The target is a GFA family protein from Burkholderiales.

Target sequence: MRFAAEIDLAAPSLRCNCSFCLKVRCWASHVPPSAFRLLSGEADLSEYRFGAGRERHYFCRHCGVRPFGRGDSPRSGPFVGISVNCLDDASAAELARVPVTFVDGWHDVWDTPPQETRHL

Starting antibody Fv, numbered sequentially along each chain: VH: QVQLVESGGGSVQPGRSLRLSCEASGFDFKYYSMHWVRQPPGKGLEWVSSINSNGKTTAYADSVKGRFTISRDNARNSLYLQMNSLRLEDTAFYYCAKPGDYPYGLAEGLQYWGQGTLVTVSS VL: QSVLTQPPSASGTPGQRVTISCSGSSSDSDRYLIYWYQQLPGTAPKLLIYRNNKRQSGVPDRFSGSRSGTSASLAISGLRSEDEADYYCAAVDIRIRLSEVFGTGTKVTVL

Modelled complex:
């Protein structure tokens, strides 16, 4: 499965503590849907719906990786959440410089971090 | 269109109190942190206080900690700054500011500012 | 609380390039981001540059931001008389949010 995305690695990425993100260890960068294109392997993706179906997460059925998800933000509308570790074109040095913000999805708080973040 | 309108400024003696208000419109207020920034006449910008979207997390500059209290009323789209024990150095224009909402980013800077309300503290 | 130091003034003639430095920020680019504000005389500040080098909507491309280590820079190419203003850098710690540290400010004069 391959995708292309126009992504700003200098923009803050997210680590979230909600029940889904905690377990899959989400590290995501969000882009508008127009900046994302699925190139191949759509038939190999399994979909999991979360948050009353408002978030859709896609897993490769062959390797279990979650390369992206789709959602709709009440603040900014539809988005694609790209797993930052799935960016094959990014070097380890580039990934290390990606800014990270922590969000408290457990309490639906997106503008300040949760009290504990060391496990995220 | 985003609008922020400050009010409540005025002239007071040291030790007195003022309460500033900021009325917000043109966006869904409850989703955004809100911020107070001040500027003494002829001087630079100084961050004063901020409050997160649900009002449960606040932050204050050291110079105002213990004297100023930030609060919000999401039902009324209003931000407040209660300023107690005012000092001469609190004389400034006080701006209400809102961060940007750039799709898919979380740290967008203070994109929208009110016109400010003047607080003068003098004997 | 950290201090962001800017030169108190900078000047140029129309068409020239003016650069404003901002020093004293953390080199930790995965945590601290730099912003630039323009304040025209008698007006509220206006966001020009966010997240180190991104131009806010409606800002001409003659404004550019950059960052290297603990230092950041705003460049104004093709200087125009309407660029005469005060300019402030600012830093935000994205791990804790809510607070912002403003620079000391630079008055740009167009000669």
């Amino acid at each position: 499965m391959r995708f292309a995305a126009e992504i700003d690695l200098a923009a803050p990425s997210l680590r979230c503590n909600c029940s889904f993100c905690l377990k899959v260890r989400c590290w995501a960068s969000h882009v508008p849907p127009s900046a994302f294109r699925l190139l191949s392997g759509e038939a190999d993706l399994s979909e999991y719906r979360f948050g009353a179906g408002r978030e859709r997460h896609y897993f490769c059925r062959h390797c279990g990786v979650r390369p992206f998800g789709r959602g709709d933000s009440p603040r900014s509308g539809p988005f694609v959440g790209i797993s930052v570790n799935c960016l094959d074109d990014a070097s380890a040095a580039e990934l290390a410089r990606v800014p990270v913000t922590f969000v408290d999805g457990w309490h639906d708080v997106w503008d300040t971090p949760p009290q504990e973040t060391r496990h995220l | 269109q985003v609008q922020l309108v400050e009010s409540g400024g005025g002239s007071v003696q040291p030790g007195r109190s003022l309460r500033l208000s900021c009325e917000a419109s043109g966006f869904d207020f409850k989703y955004y942190s809100m911020h107070w920034v001040r500027q003494p006449p002829g001087k630079g910008l100084e961050w004063v206080s901020s409050i997160n979207s649900n009002g449960k997390t606040t932050a204050y500059a050291d110079s105002v900690k213990g004297r100023f209290t930030i609060s919000r009323d999401n039902a009324r789209n209003s931000l407040y700054l209660q300023m107690n024990s005012l000092r001469l150095e609190d004389t400034a224009f006080y701006y209400c500011a809102k961060p940007g909402d750039y799709p898919y980013g979380l740290a967008e800077g203070l994109q929208y500012w009110g016109q400010g309300t003047l607080v003068t503290v003098s004997s | 609380q950290s201090v962001l130091t800017q030169p108190p003034s900078a000047s140029g003639t129309p068409g020239q390039r003016v650069t404003i430095s901002c020093s004293g920020s953390s080199s930790d680019s995965d945590r601290y981001l730099i912003y630039w504000y323009q304040q025209l005389p008698g007006t509220a500040p206006k966001l020009l540059i966010y997240r180190n080098n991104k131009r806010q909507s409606g800002v001409p491309d003659r404004f550019s931001g950059s960052r290297s280590g603990t230092s950041a820079s705003l460049a104004i190419s093709g200087l125009r008389s309407e660029d005469e203003a005060d300019y402030y850098c600012a830093a935000v710690d994205i791990r804790i949010r809510l607070s912002e540290v403003f620079g000391t400010g630079t008055k740009v004069t167009v000669l």

Nothing here is measured: structures are predicted, and each effect is judged from the modelled interface.

## Trial 1

Heavy-chain S53 hydrogen-bonds to target D111, and A107 grazes P12. Light-chain R51 salt-bridges target D8, and L98 rests on T112. Should we expect heavy-chain S53H/A107E with light-chain R51G/L98K to change binding?

Prediction: Yes, greatly for the worse. No reliable pose emerges. Losing the bonds to D111 and D8 could matter, but the mutations cannot be separated.

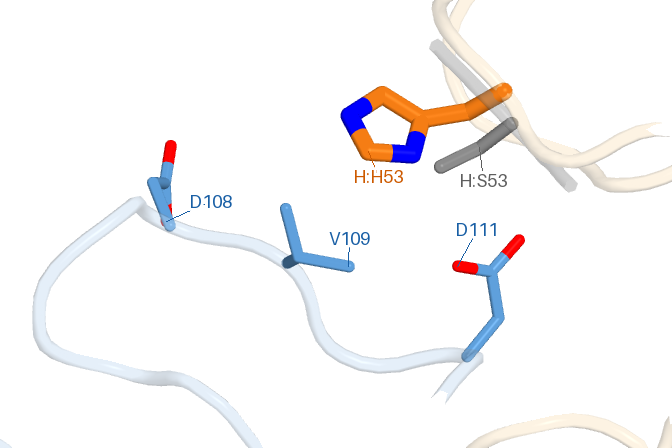
Heavy-chain S53H, overlaid on the earlier pose near target D111, with the old side chain gray, the new orange and target residues blue. In every panel, a dashed line is a polar contact in that particular model; the text counts only contacts that most of the models share.

## Trial 2

Heavy-chain L106 lies against target L14 and T101, while light-chain D30 shares a backbone hydrogen bond with V100. Does heavy-chain L106I with light-chain D30P undermine the current lead?

Prediction: No, it keeps pace. Isoleucine meets target P12 and L14; proline trades the bond for packing on target R97 and P99. Gains and losses may cancel, and the starting design stays.

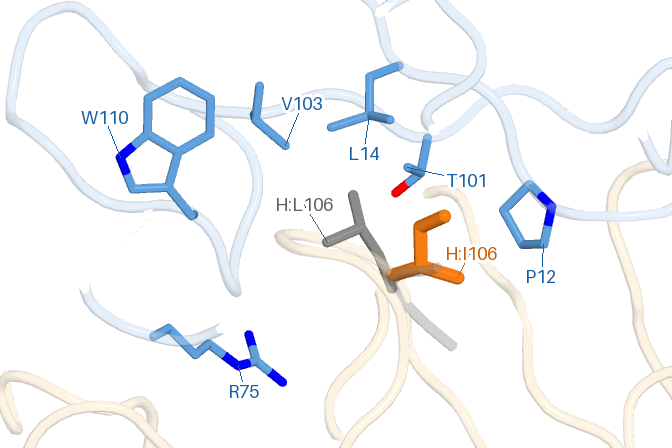
Heavy-chain L106I near target P12, L14 and T101.

## Trial 3

Heavy-chain Y31 contacts target P74 and R75, and N52 hydrogen-bonds to T112. Light-chain R51 pairs with D8, and I96 brushes P113. Does heavy-chain Y31W/N52H with light-chain R51K/I96S bind more tightly?

Prediction: No, far less tightly. The model cannot place it confidently. The larger rings may crowd the target, though no mutation is isolated.

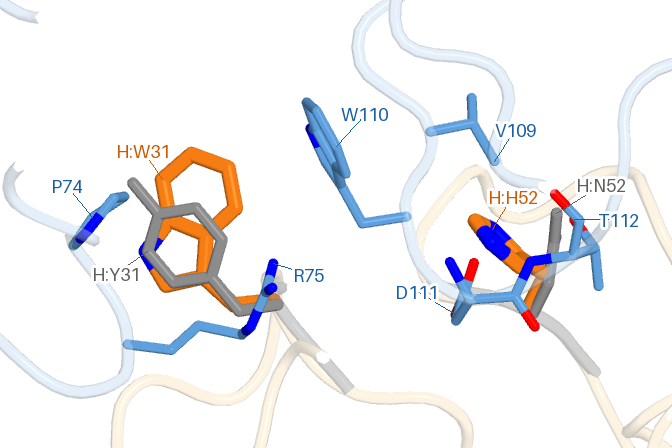
Heavy-chain Y31W/N52H, overlaid on the earlier pose near target P74, R75 and T112.

## Trial 4

Heavy-chain A107, in CDR-H3, only just reaches target P12. Should A107V leave binding intact, or change it?

Prediction: Change it, for the better. Valine packs against P12, and the added nonpolar contact probably outweighs losing light-chain R51's salt bridge to D8. This becomes the current lead.

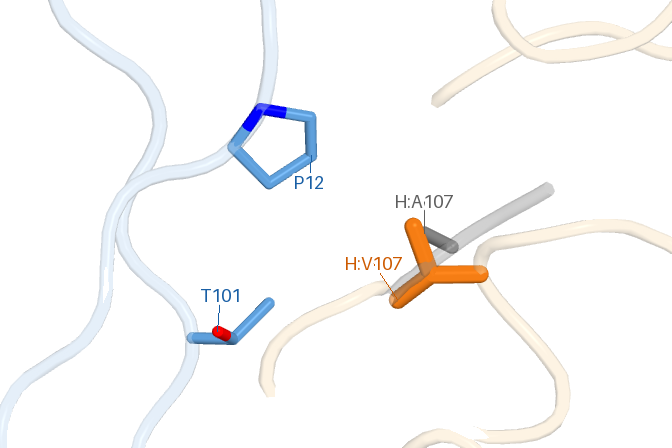
Heavy-chain A107V beside target P12 and T101.

## Trial 5

Heavy-chain S53, in CDR-H2, holds target D111 through both backbone and hydroxyl. Does S53F undermine the current lead?

Prediction: Yes, severely. No dependable pose remains. Histidine here also accompanied a collapse, suggesting that the site needs a small hydrogen-bond donor and cannot accommodate a ring.

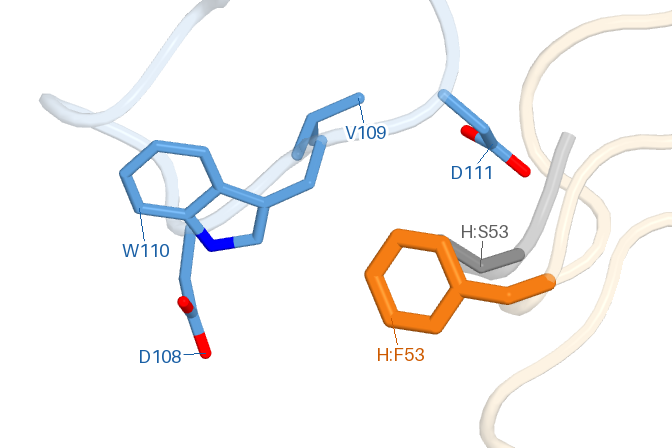
Heavy-chain S53F near target D108, W110 and D111.

## Trial 6

In the current lead, light-chain D30 rests on target R97, and light-chain R51 on P12. Does D30G/R51L bind more tightly?

Prediction: Yes, more tightly. Glycine skims target R97, P99 and V100, while leucine keeps the P12 contact. With the salt bridge already gone, a nonpolar side chain may suit that proline better, though neither mutation is tested alone. Both carry forward.

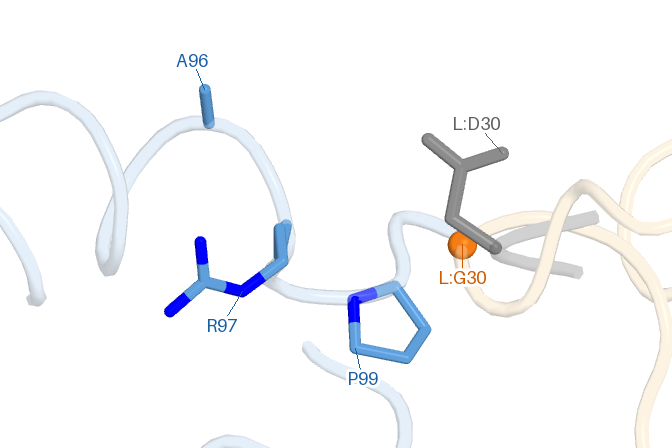
Light-chain D30G near target R97 and P99.

## Trial 7

Light-chain S99, in CDR-L3, makes no lasting target contact. Should we expect S99V to change binding?

Prediction: No, it leaves it intact. Valine is equally out of reach, which probably explains the indifference. The current lead stands.

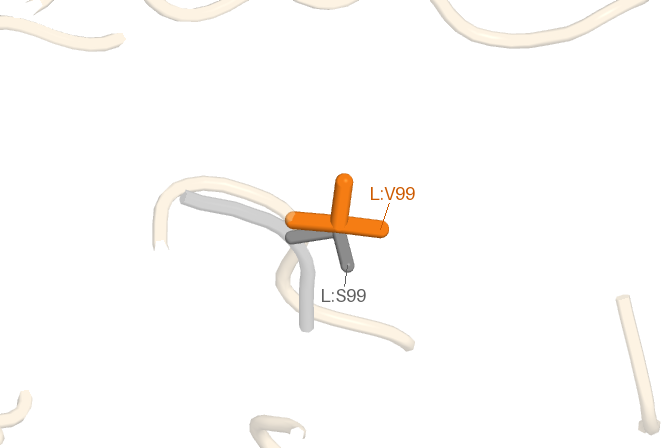
Light-chain S99V, with no target residue close enough to draw.

## Trial 8

Light-chain I96 grazes target P113. Does I96L undercut the current lead?

Prediction: No, it keeps pace. Leucine makes the same glancing contact, so branching seems unimportant here. It is not adopted.

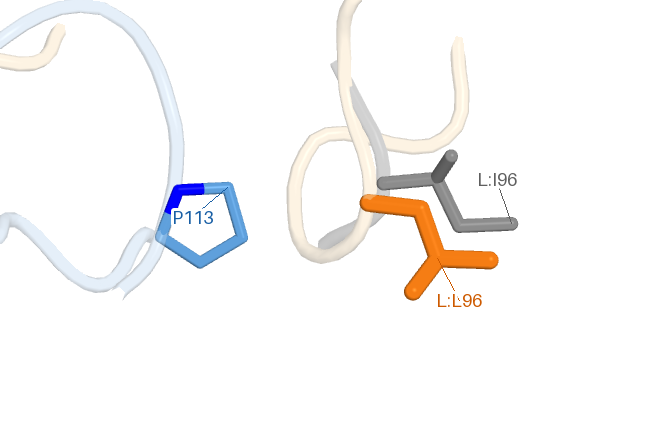
Light-chain I96L beside target P113.

## Trial 9

Heavy-chain E108 forms a salt bridge with target R75. Does E108Y bind more tightly than the current lead?

Prediction: No, less tightly. Tyrosine finds no stable contact, and heavy-chain G100 loses its backbone hydrogen bond to R75. The arginine apparently favors a negative partner here.

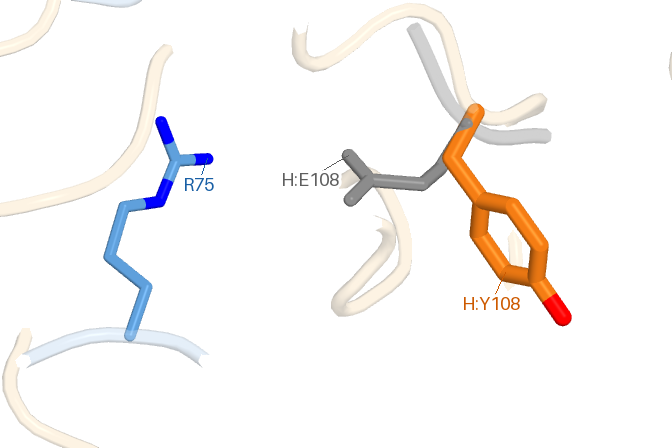
Heavy-chain E108Y near target R75.

## Trial 10

Heavy-chain T57 sits against target T112. Should T57K preserve binding, or change it?

Prediction: Preserve it. Lysine keeps that contact and hydrogen-bonds to the P113 backbone. The extra bond may be too exposed to water to help, and threonine stays.

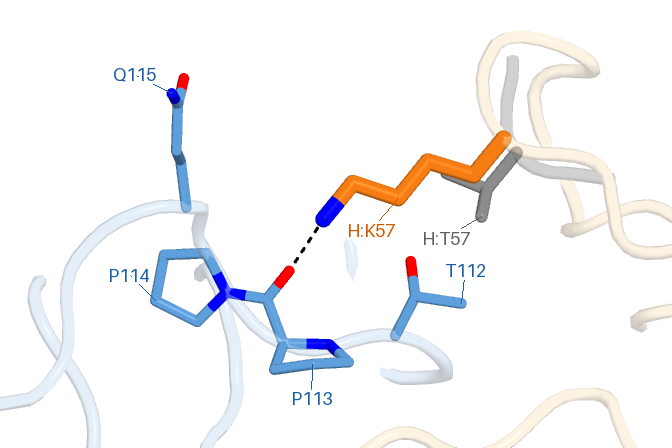
Heavy-chain T57K near target T112 and P113.

## Trial 11

Heavy-chain Y102 and P103 both brush target S76. Does Y102G/P103I undermine the current lead?

Prediction: Yes, it does. Isoleucine reaches target R75 and W110, but heavy-chain G100 loses its bond to R75, and light-chain L33 leaves P12. Adding glycine while removing proline may loosen CDR-H3 too much.

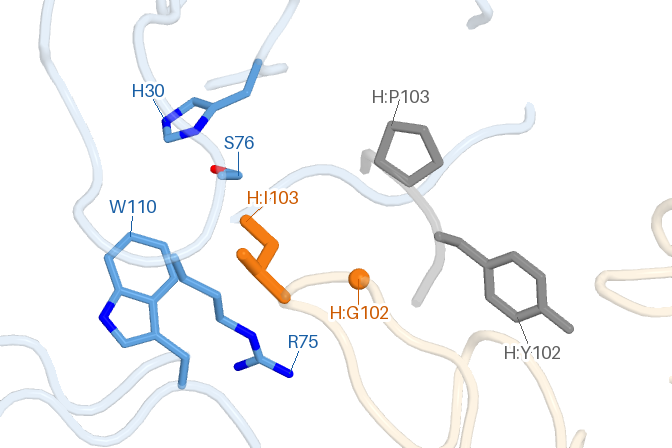
Heavy-chain Y102G/P103I near target R75, S76 and W110, with the old binder overlaid on the new pose.

## Trial 12

Heavy-chain Y32 contacts target R75, and N52 hydrogen-bonds to T112. Light-chain S29 grazes P99, and L33 rests on P12. Does heavy-chain Y32F/N52S with light-chain S29G/L33F bind more tightly?

Prediction: No, about as tightly. Heavy-chain F32 keeps R75, and light-chain F33 spans P12 and P99, but heavy-chain S52 lacks the T112 bond. These effects may offset each other; none of the mutations is kept.

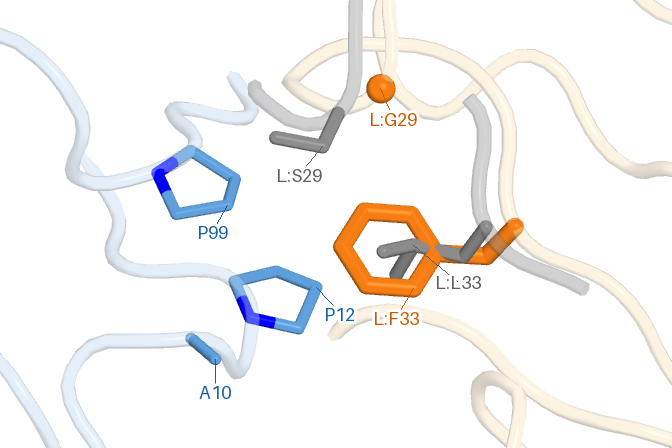
Light-chain S29G/L33F near target P12 and P99.

## Trial 13

Heavy-chain Y102 has only a glancing contact with target S76. Should we expect Y102K to change binding?

Prediction: No, it leaves it intact. Lysine brushes S76 too, so an aromatic ring seems unnecessary. The current lead keeps tyrosine.

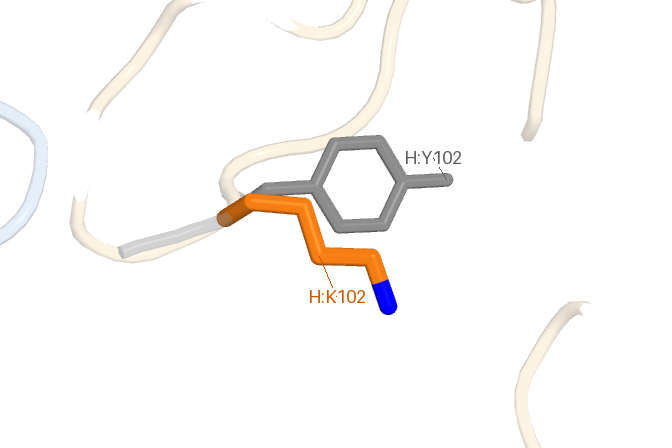
Heavy-chain Y102K, with no target residue close enough to draw.

## Trial 14

Heavy-chain D101 skims target R75, and P103 skims S76. Light-chain L33 contacts P12, while S99 has no steady partner. Does heavy-chain D101N/P103I with light-chain L33F/S99V undermine the current lead?

Prediction: No, it builds on it. Heavy-chain N101 settles against R75, and I103 against V31, P32 and F79. Light-chain F33 covers P12 and P99, while V99 stays clear. Broader nonpolar packing plausibly helps, though no single mutation can claim the gain. The whole set carries forward.

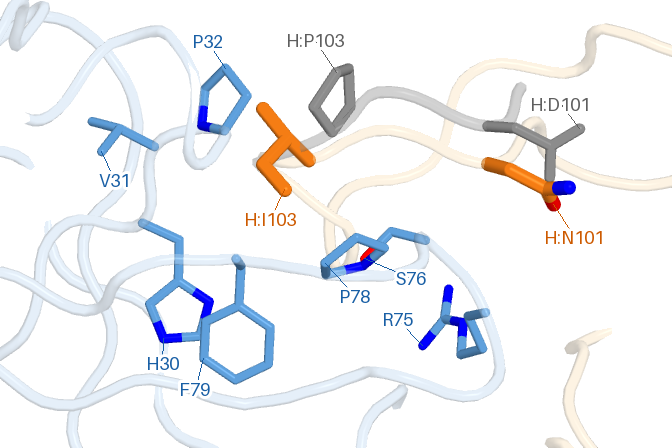
Heavy-chain D101N/P103I near target V31, P32, R75 and F79.

## Trial 15

Heavy-chain Y102 still just reaches target S76. Does Y102G bind more tightly than the current lead?

Prediction: No, less tightly. Glycine makes no steady contact, and heavy-chain Y31, Y32 and I103 slip off P74, R75 and V31 respectively. Since lysine was tolerated, a side chain here probably steadies the loop. Glycine may therefore also explain trial 11.

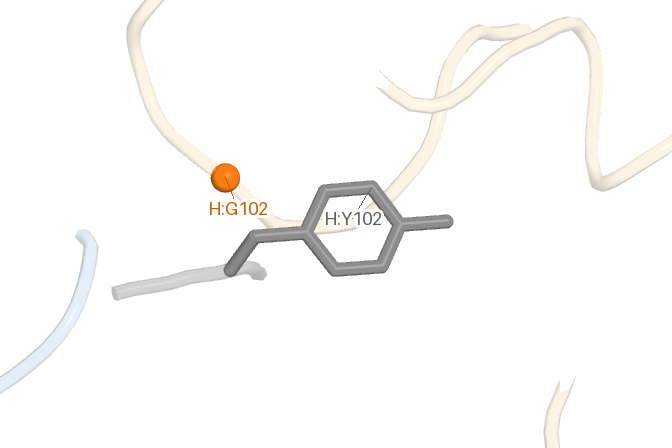
Heavy-chain Y102G, with no target residue close enough to draw.

## Trial 16

Heavy-chain Y32, in CDR-H1, lies against target R75. Should Y32F leave binding intact, or change it?

Prediction: Change it, for the better. Phenylalanine makes the same contact, so the contacts do not explain the gain, which the other mutations in trial 12 may have masked. This becomes the current lead.

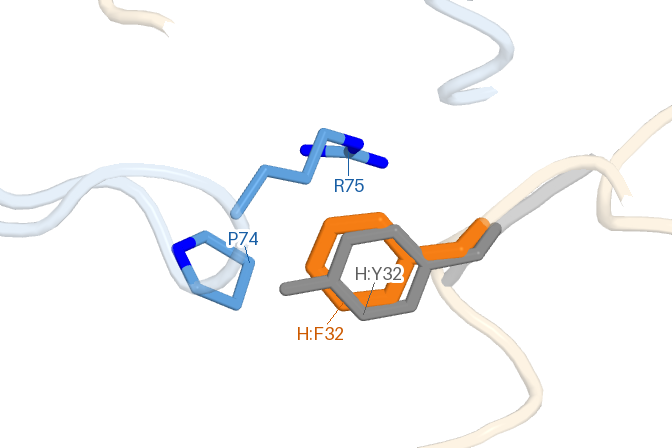
Heavy-chain Y32F beside target P74 and R75.

## Trial 17

Light-chain F33 spans target P12 and P99. Does F33W undermine the current lead?

Prediction: Yes, it does. Tryptophan retains only P99, and light-chain I94 loses its packing on P99 and V100 and its backbone bond to T101. The larger ring probably displaces CDR-L3, so phenylalanine stays.

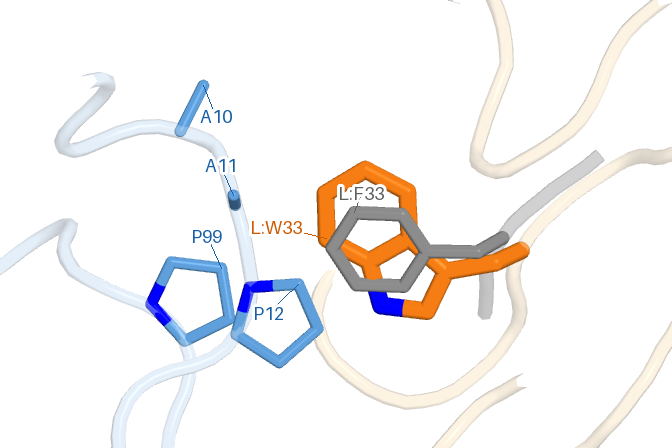
Light-chain F33W near target P12 and P99.

## What the predictions favor

The best design, from trial 16, carries heavy-chain Y32F/D101N/P103I/A107V and light-chain D30G/L33F/R51L/S99V. Its modelled interface is confident, and its predicted binding is far better than at the start.

Final sequence: VH: QVQLVESGGGSVQPGRSLRLSCEASGFDFKYFSMHWVRQPPGKGLEWVSSINSNGKTTAYADSVKGRFTISRDNARNSLYLQMNSLRLEDTAFYYCAKPGNYIYGLVEGLQYWGQGTLVTVSS VL: QSVLTQPPSASGTPGQRVTISCSGSSSDSGRYFIYWYQQLPGTAPKLLIYLNNKRQSGVPDRFSGSRSGTSASLAISGLRSEDEADYYCAAVDIRIRLVEVFGTGTKVTVL

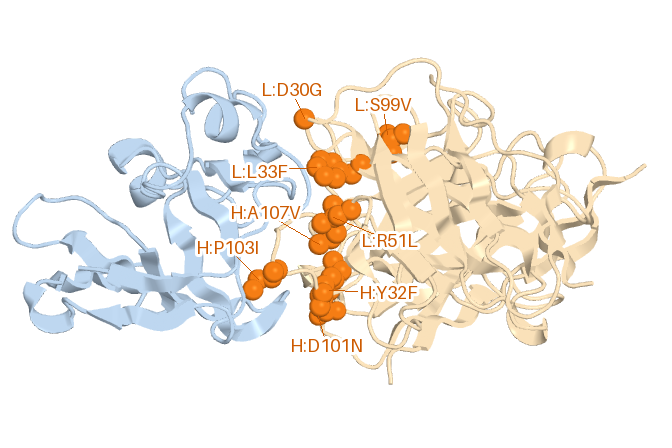
The final complex, with the target pale blue, the binder pale orange and changed side chains as orange spheres.

Around target P12 and P99, the predictions favor moderately sized nonpolar side chains: heavy-chain V107 and light-chain F33, L51 and I94. Heavy-chain I103 similarly covers target V31, P32 and F79. Target R75 suits rings at heavy-chain 31 and 32, asparagine at 101 and an acid at 108.

Polar contacts hold the rest. Heavy-chain S33 and S53 hydrogen-bond to target D111, and N52 to T112. Light-chain I94, R95 and R97 bond along target V100 and T101, and K54 pairs with D8.

The predictions argue against rings at heavy-chain 53, glycine at heavy-chain 102, tyrosine at heavy-chain 108 and tryptophan at light-chain 33.